Binder substitutions against a Mesorhizobium Apea-like HEPN domain-containing protein

Target sequence: MSNPWDPYPFPLFADQSDSVLYEAIGRTLDRWEWVEFELARMYSLFVGDPEWSKMQEYGSGNIFRDRLSVLSQAAANWFRKHPCQSAEGEYNSLVIQAKGFADRRNEVAHGMVMDVKDFLFWKDKLKLAAPNVPQILLVPPYYLLRKHDNLGLPGFGYSSVELQALMMRLFRLTDAINGFNLRVWPIESR

Starting minibinder, 66 residues: RIRFYFRDYDDDDEEVKKVLEVVEKAIDNNDLSEDEVEDLYESIYFGVDTGRTIEEFEYFLKLLFK

The two are predicted to dock like this:
């Protein structure tokens, strides 16, 4: 059984242009921010602000973990006042998903765009690599010890294909959080 | 939807026809919202514009839908 936020398998195909990969990286990072945007809206609802004026209180956390802590406090208080097991279950599921995808976003944000056509590990993984054609991937920088296994092999690799799959999964999460927020909004406005 | 994204491509382009067949099968096999279908077509157009092969599209769809 696998989760949509689990690590991707190593790419079978690379990009032949770094501009293709840079565009996919940028769009992926933008879609992550829309996930956080909807979480900030959720926070504002939990603290009783249907006009969204308190979204920046969510953003007072410097890192995602701290922003989630701000949200979690508001959620606990809100569900104490509005007990609903199904809604609290849905909230918990959305937070678990956001935590999982944050790991993928960190890989994307801290990776390097490299031509890997001459690296033995990637030659073995890329089934359709042609000689003398660039094979562009987003990979962990060599100096990040914890992103490589005990044999020095990279812990992740992304082509534009993996990034587009991630983009769509982030879109689905954003849409799921928005849907939750719309159901909470009618309760607050009453 | 599909016509908007591919209106500039020749109807006789065999590679585009093959891509569209694969995409339509994926849509039929999954319960996608209108917004998800639109997002999928945008992703497919990006791949066509950048020269993805049929095998790369099939791999993308497997990755996306497990």
């Amino acid at each position: 059984m696998s989760n949509p936020w689990d690590p991707y398998p190593f790419p079978l195909f690379a990009d032949q242009s770094d501009s293709v990969l840079y565009e996919a990286i940028g769009r992926t990072l933008d879609r992550w921010e829309w996930v956080e945007f909807e979480l900030a809206r959720m926070y504002s609802l939990f603290v009783g602000d249907p006009e969204w004026s308190k979204m920046q209180e969510y953003g007072s956390g410097n890192i995602f973990r701290d922003r989630l802590s701000v949200l979690s406090q508001a959620a606990a208080n809100w569900f104490r006042k509005h007990p609903c097991q199904s809604a609290e279950g849905e909230y918990n599921s959305l937070v678990i998903q956001a935590k999982g995808f944050a790991d993928r976003r960190n890989e994307v944000a801290h990776g390097m765009v490299m031509d890997v056509k001459d690296f033995l590990f990637w030659k073995d993984k890329l089934k359709l690599a042609a000689p003398n054609v660039p094979q562009i991937l987003l990979v962990p920088p060599y100096y990040l010890l914890r992103k490589h296994d005990n044999l020095g092999l990279p812990g992740f690799g992304y082509s534009s294909v993996e990034l587009q799959a991630l983009m769509m999964r982030l879109f689905r999460l954003t849409d799921a959080i928005n849907g939750f927020n719309l159901r909470v909004w009618p309760i607050e406005s009453r | 939807r599909i016509r908007f994204y591919f209106r500039d491509y020749d109807d006789d382009d065999e590679e585009v026809k093959k891509v569209l067949e694969v995409v339509e099968k994926a849509i039929d096999n999954n319960d996608l919202s209108e917004d998800e279908v639109e997002d999928l077509y945008e992703s497919i157009y990006f791949g066509v514009d950048t020269g993805r092969t049929i095998e790369e599209f099939e791999y993308f769809l497997k990755l996306l839908f497990k």

The target site combines helical residues, from Val20 to Arg31 and from Ser160 to Asp175, with a loop running from Tyr8 to Asp15. The binder faces it with its third and fourth helices and the loop between them. All structures here are computed, and each change in binding is a model's judgement of the interface rather than a measurement. Substitutions are always in the binder, and each design is compared with the template, the best design up to that point.

1. Q: What do Glu56Pro and Lys66Gln do to the starting binder? A: Predicted binding is reduced, and the model cannot place the variant reliably. In the template, Glu56 of helix 4 rests against target Phe13, while the terminal Lys66 only grazes target Ser2 and Arg169. Proline lacks a backbone amide hydrogen and may disturb the helix, though its effect is not isolated.

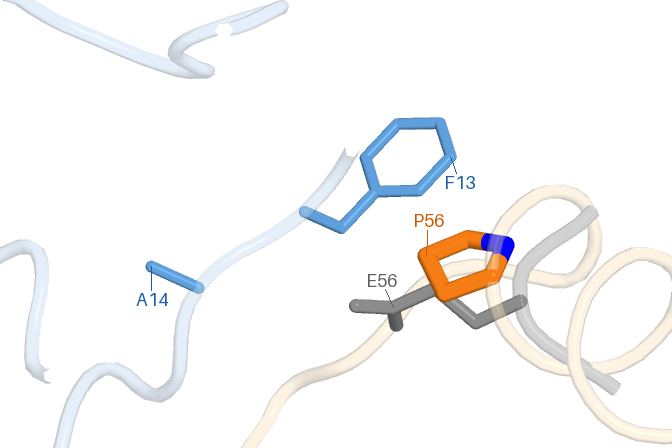
Glu56Pro near target Phe13 and Ala14, with the old side chain gray, the new one orange and target residues blue. Throughout, dashed lines are the polar contacts of just the one model drawn; some don't hold up in repeat predictions, and the text doesn't count them.

2. Q: How does the binder fare with Asp35Glu and Glu55Trp? A: This pair reduces predicted binding and leaves the pose uncertain. Asp35 in helix 3 originally touches target Phe171, and Glu55 in helix 4 touches target Phe13. Both replacements are larger and might fit poorly, but there are no dependable new contacts to check.

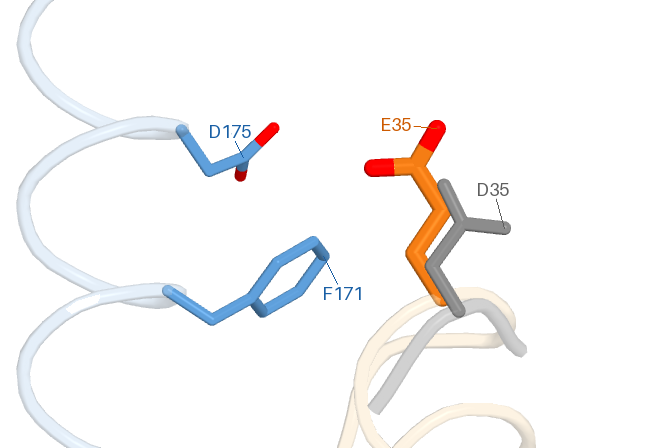
Asp35Glu with target Phe171 and Asp175.

3. Q: What follows from Asn30His and Asp39Gln? A: Predicted binding is improved, and both enter the template. Loop position 30 makes no lasting contact as either residue. In helix 3, Asp39 gives up a salt bridge to target Arg31, and Gln39 lies against target Met168 and Phe171. A longer, neutral side chain plausibly suits that nonpolar patch, making Gln39 the likelier contributor. The gain comes even though binder Leu40 loses target Met168 and Ser43 loses its hydrogen bond to target Gln164.

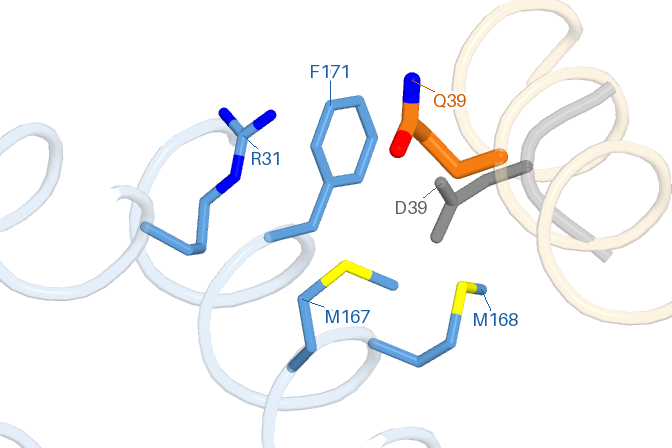
Asp39Gln among target Arg31, Met167, Met168 and Phe171.

4. Q: What happens when helix 3 takes Glu42Ser, Ser43Ile and Phe46Trp? A: The trio improves predicted binding and is carried forward. Position 42 loses its salt bridge to target Arg27. Ile43 settles against target Gln164 and Met168, which serine only brushed. Trp46 keeps phenylalanine's contacts with target Val20, Glu23, Ser160 and Gln164, and adds a hydrogen bond to Glu23, as its ring NH allows. Fuller packing and that bond may together outweigh the lost charge pair.

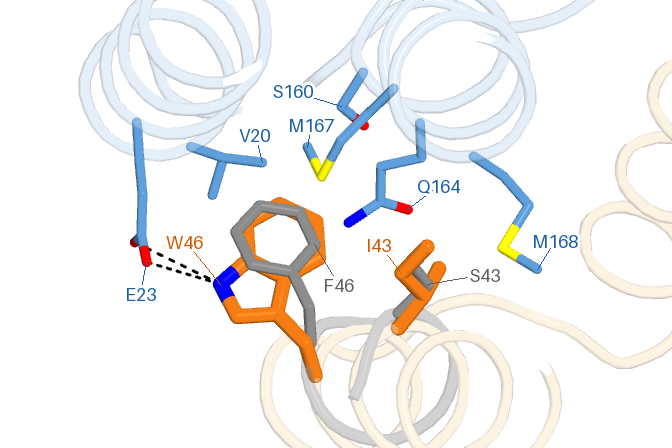
Phe46Trp and Ser43Ile with target Val20, Glu23, Ser160, Gln164, Met167 and Met168.

5. Q: What is the effect of Glu36Val with Leu64Tyr? A: Predicted binding is reduced. Val36 in helix 3 still touches target Phe171 but cannot form glutamate's salt bridge to target Arg172. At the end of helix 4, Tyr64 spreads over target Met168, Arg169 and Arg172, but the backbone hydrogen bond that Leu64 made to Arg169 is gone. Either lost polar interaction could account for the decline.

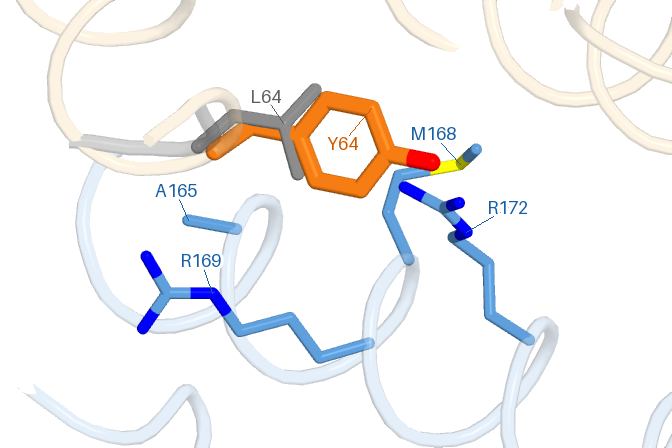
Leu64Tyr beside target Ala165, Met168, Arg169 and Arg172.

6. Q: How do Arg52Pro and Glu56Ser compare with the template? A: Predicted binding is greatly reduced, with no trustworthy pose. Arg52, in the loop between the contacting helices, hydrogen-bonds to target Ser160 and Gln164 in the template. Proline cannot donate such bonds and restricts the backbone, while serine has less reach toward target Phe13 than Glu56. Both changes may contribute.

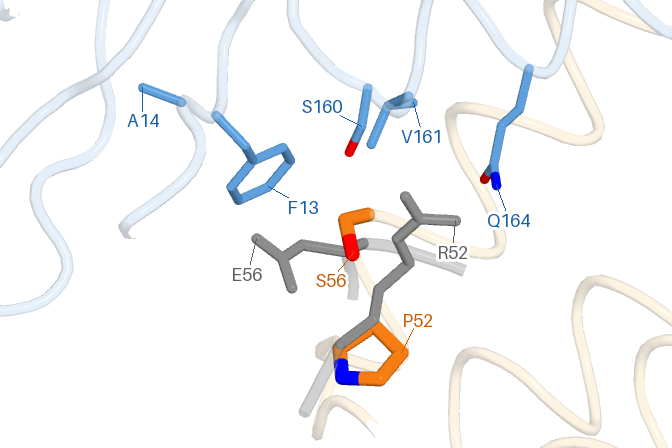
Arg52Pro and Glu56Ser, laid onto the template's pose, with target Phe13, Ala14, Ser160, Val161 and Gln164.

7. Q: What comes of combining Trp46Gln, Glu56Asp and Leu63Phe? A: They sharply reduce predicted binding, and the model finds no convincing placement. Gln46 removes the broad ring that covered target Val20 and Glu23, and Asp56 shortens the side chain beside target Phe13. Phe63 adds bulk in helix 4, where leucine fitted among target Tyr8, Pro9, Glu162 and Ala165. These possible causes cannot be separated.

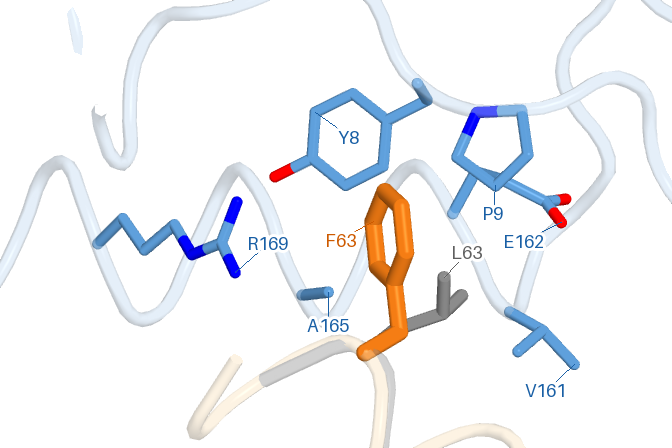
Leu63Phe, laid onto the template's pose, with target Tyr8, Pro9, Val161, Glu162, Ala165 and Arg169.

8. Q: What do Gln39Asn and Phe60Tyr do? A: Predicted binding is much reduced, and the binder's position is unresolved. Asparagine is a methylene shorter than the glutamine that reached target Met168 and Phe171. Phe60 in helix 4 sits against target Val161, Gln164 and Ala165, where an added hydroxyl might lack room or a partner.

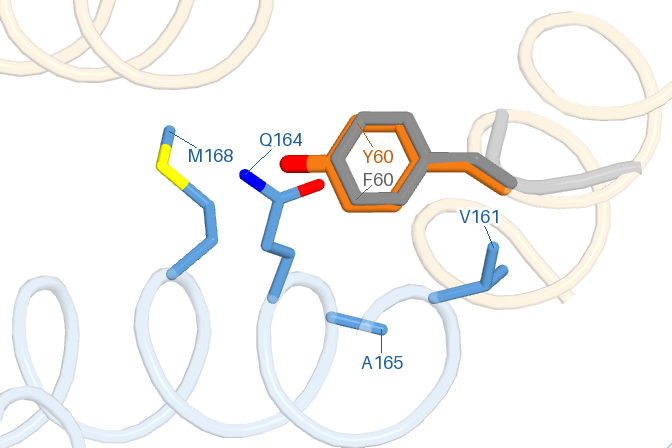
Phe60Tyr with target Val161, Gln164, Ala165 and Met168.

9. Q: How does the design respond to Arg52Trp and Leu64Ala? A: Predicted binding is improved, giving a new template. Trp52 retains a hydrogen bond to target Ser160 and trades the one to Gln164 for ring contact across Ser160, Val161 and Gln164. Ala64 keeps target Met168 and the backbone bond to Arg169, and also meets Ala165. Binder Gln39 and Ile43 now reach target Met167, and Trp46 reaches target Arg27, although Tyr59 and Phe60 leave target Val161. A broad ring at one position and less bulk at the other may let the helices seat better.

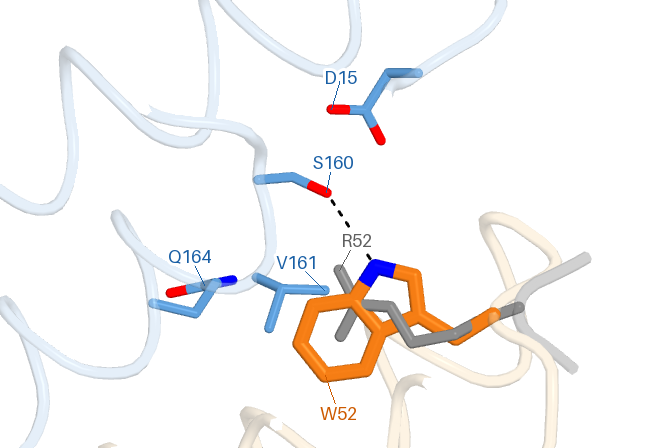
Arg52Trp with target Asp15, Ser160, Val161 and Gln164.

10. Q: What results from Leu63Glu and Lys66Leu? A: The substitutions reduce predicted binding. Glu63 gains a salt bridge to target Arg169 and touches Pro9, but loses leucine's contacts with Glu162 and Ala165. Backbone hydrogen bonds from binder positions 64 and 66 to target Arg169 also disappear. The new charge pair apparently does not repay the lost packing and backbone bonding.

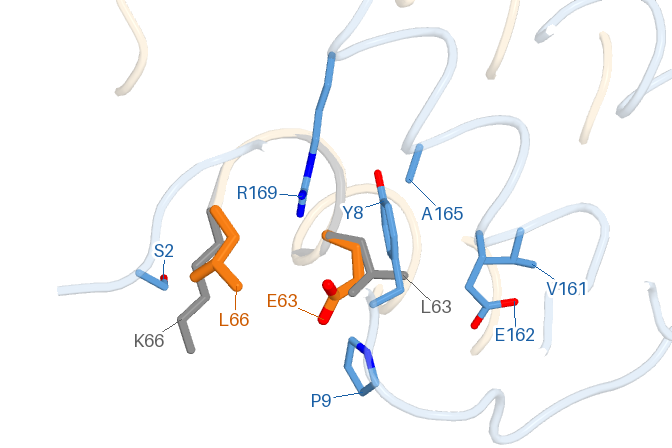
Leu63Glu and Lys66Leu with target Ser2, Tyr8, Pro9, Val161, Glu162, Ala165 and Arg169.

11. Q: Where do Ile43Lys, Glu55Gln and Phe60Leu leave the binder? A: Predicted binding is heavily reduced, and no reliable complex emerges. Lys43 brings charge to where isoleucine met target Gln164, Met167 and Met168. Leu60 removes the ring beside target Gln164 and Ala165, while Gln55 neutralizes a residue touching target Phe13. Disrupted nonpolar packing is a reasonable but unconfirmed explanation.

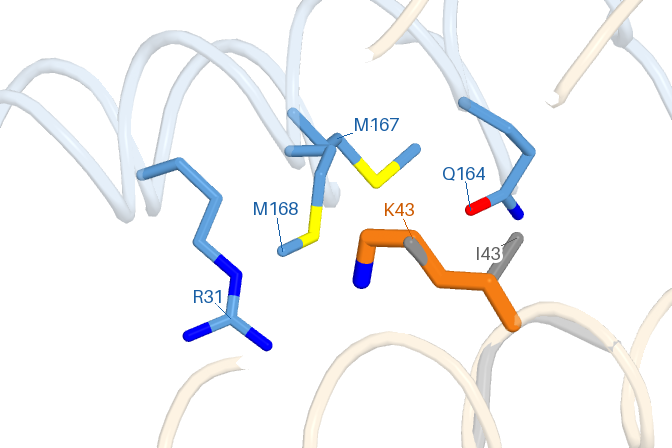
Ile43Lys with target Arg31, Gln164, Met167 and Met168.

12. Q: What is the outcome of Leu32Ile with Glu36Phe? A: Predicted binding is greatly reduced. Loop position 32 loses only a faint contact with target Arg172. Phe36 lies against target Met168, Phe171 and Arg172 and removes a negative charge near Asp175, but forfeits the Arg172 salt bridge. Binder Ala64 also loses target Ala165 and Met168. As with valine, nonpolar contact seems a poor replacement for the charge pair here.

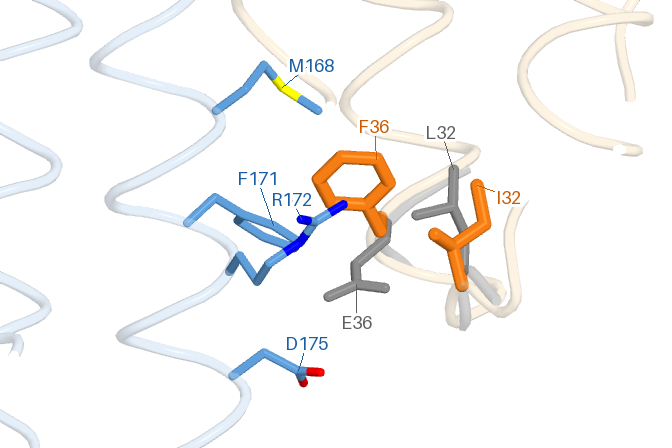
Glu36Phe and Leu32Ile with target Met168, Phe171, Arg172 and Asp175.

13. Q: What happens with Glu56Phe and Phe60Tyr together? A: They bring a large reduction in predicted binding. Position 56 still meets target Phe13 and Val161, and position 60 still meets target Gln164 and Ala165, so the contacts do not explain it. Tyr60 also appears in design 8, which casts suspicion on the hydroxyl without isolating it.

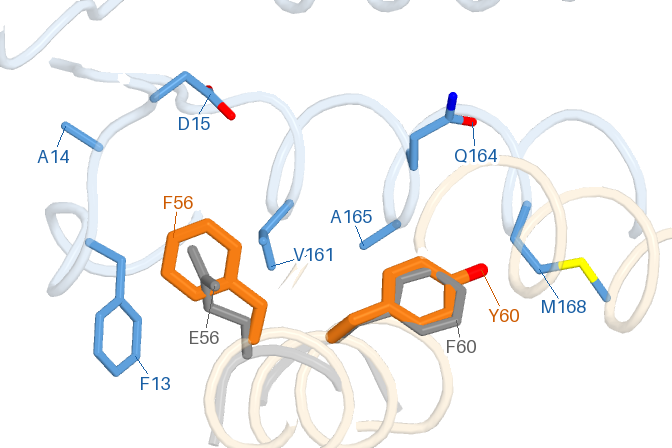
Phe60Tyr and Glu56Phe with target Phe13, Ala14, Asp15, Val161, Gln164, Ala165 and Met168.

14. Q: How do Ile43Glu and Trp52Ala fare? A: Predicted binding is strongly reduced. Glu43 forms a salt bridge to target Arg27 and hydrogen bonds to Gln164, but loses Met168. Ala52 makes no persistent contact, giving up tryptophan's hold on target Ser160, Val161 and Gln164. The added polar interactions seem unable to replace the surface those two side chains covered.

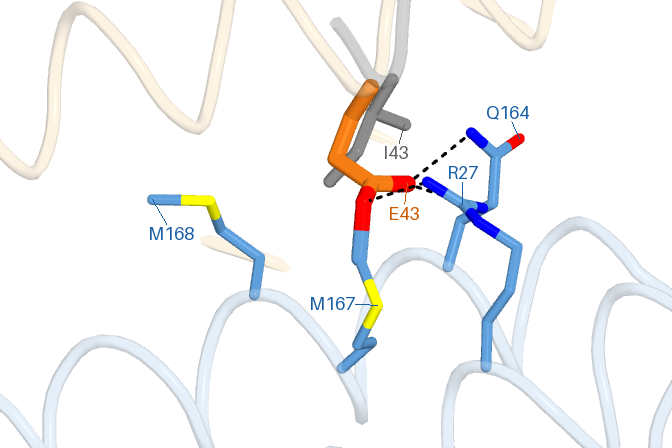
Ile43Glu with target Arg27, Gln164, Met167 and Met168.

15. Q: What do Tyr59Arg and Lys66Ser change? A: Predicted binding is improved, and the template takes both. Arg59 in helix 4 keeps tyrosine's contacts with target Leu12 and Phe13 and adds Val161. It also forms a salt bridge to target Glu162 and a hydrogen bond to the backbone of Phe10. Ser66 preserves the backbone bond to target Arg169. Arginine's long stem and charged tip suit this mixed surface and probably explain the gain, though Ser66 may share in it.

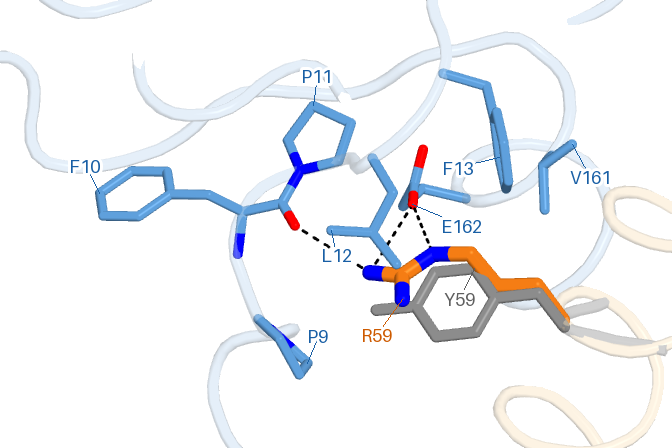
Tyr59Arg with target Pro9, Phe10, Pro11, Leu12, Phe13, Val161 and Glu162.

16. Q: What follows from Glu36Thr and Trp46Asn? A: This combination reduces predicted binding. Thr36 keeps target Phe171 but loses the salt bridge to Arg172. Asn46 hydrogen-bonds to target Gln164, yet abandons tryptophan's bond to Glu23 and its coverage of Val20, Arg27 and Ser160. Both smaller side chains appear to give up useful interactions.

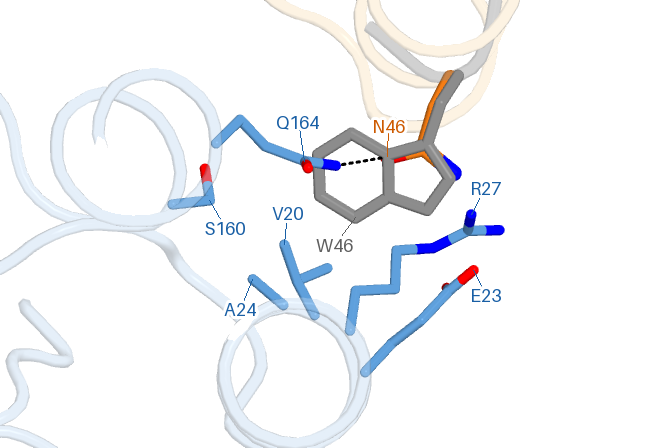
Trp46Asn with target Val20, Glu23, Ala24, Arg27, Ser160 and Gln164.

17. Q: What is the effect of Glu36Arg with Glu56Gln? A: Predicted binding is greatly reduced. Arg36 places a positive charge beside target Arg172, turning attraction into likely repulsion. Binder Ser33 loses its hydrogen bond to target Asp175, and Asp35 leaves target Phe171. Gln56 keeps target Phe13 and Val161 while removing a like charge near Asp15, so the charge reversal is the more plausible cause.

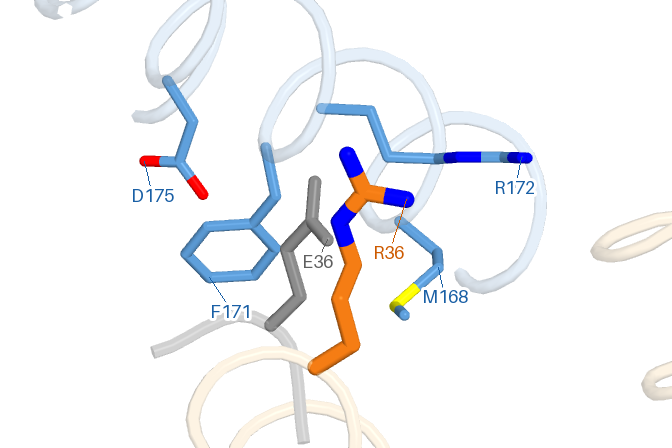
Glu36Arg with target Met168, Phe171, Arg172 and Asp175.

Design 15 is the best overall, with a confidently modelled interface and predicted binding greatly improved over the start. It carries Asn30His, Asp39Gln, Glu42Ser, Ser43Ile, Phe46Trp, Arg52Trp, Tyr59Arg, Leu64Ala and Lys66Ser.

Final sequence: RIRFYFRDYDDDDEEVKKVLEVVEKAIDNHDLSEDEVEQLYSIIYWGVDTGWTIEEFERFLKLAFS

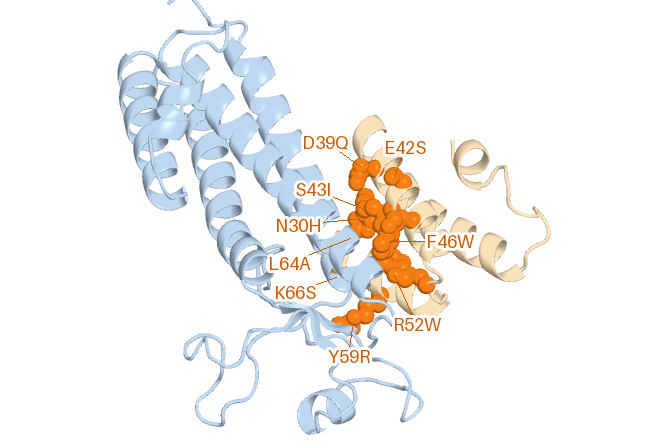
The final complex, with the target pale blue, the binder pale orange and side chains that differ from the start as orange spheres.

Because substitutions come in groups, preferences at single positions remain inferences. The predictions favor close packing along the target helix from Ser160 to Phe171: neutral Gln39 over Met168 and Phe171, nonpolar Ile43 beside Met167 and Met168, and Phe60, Leu63 and a small Ala64 around Ala165. They favor large rings that also donate hydrogen bonds, with binder Trp46 bonding to target Glu23 and Trp52 to target Ser160. Charge is favored where it accompanies packing, as with binder Glu36 against target Arg172 and Arg59 against target Glu162. The binder's final residues should keep their backbone bonds to target Arg169.

The predictions argue against removing or reversing the negative charge at binder position 36, shrinking 46 or 52, charging 43 or 63, and replacing Phe60 with tyrosine or leucine. Every design that replaces Glu56, beside target Phe13, also fares worse, although the reason is unclear. On this target, a new salt bridge that costs existing packing appears to be a poor trade.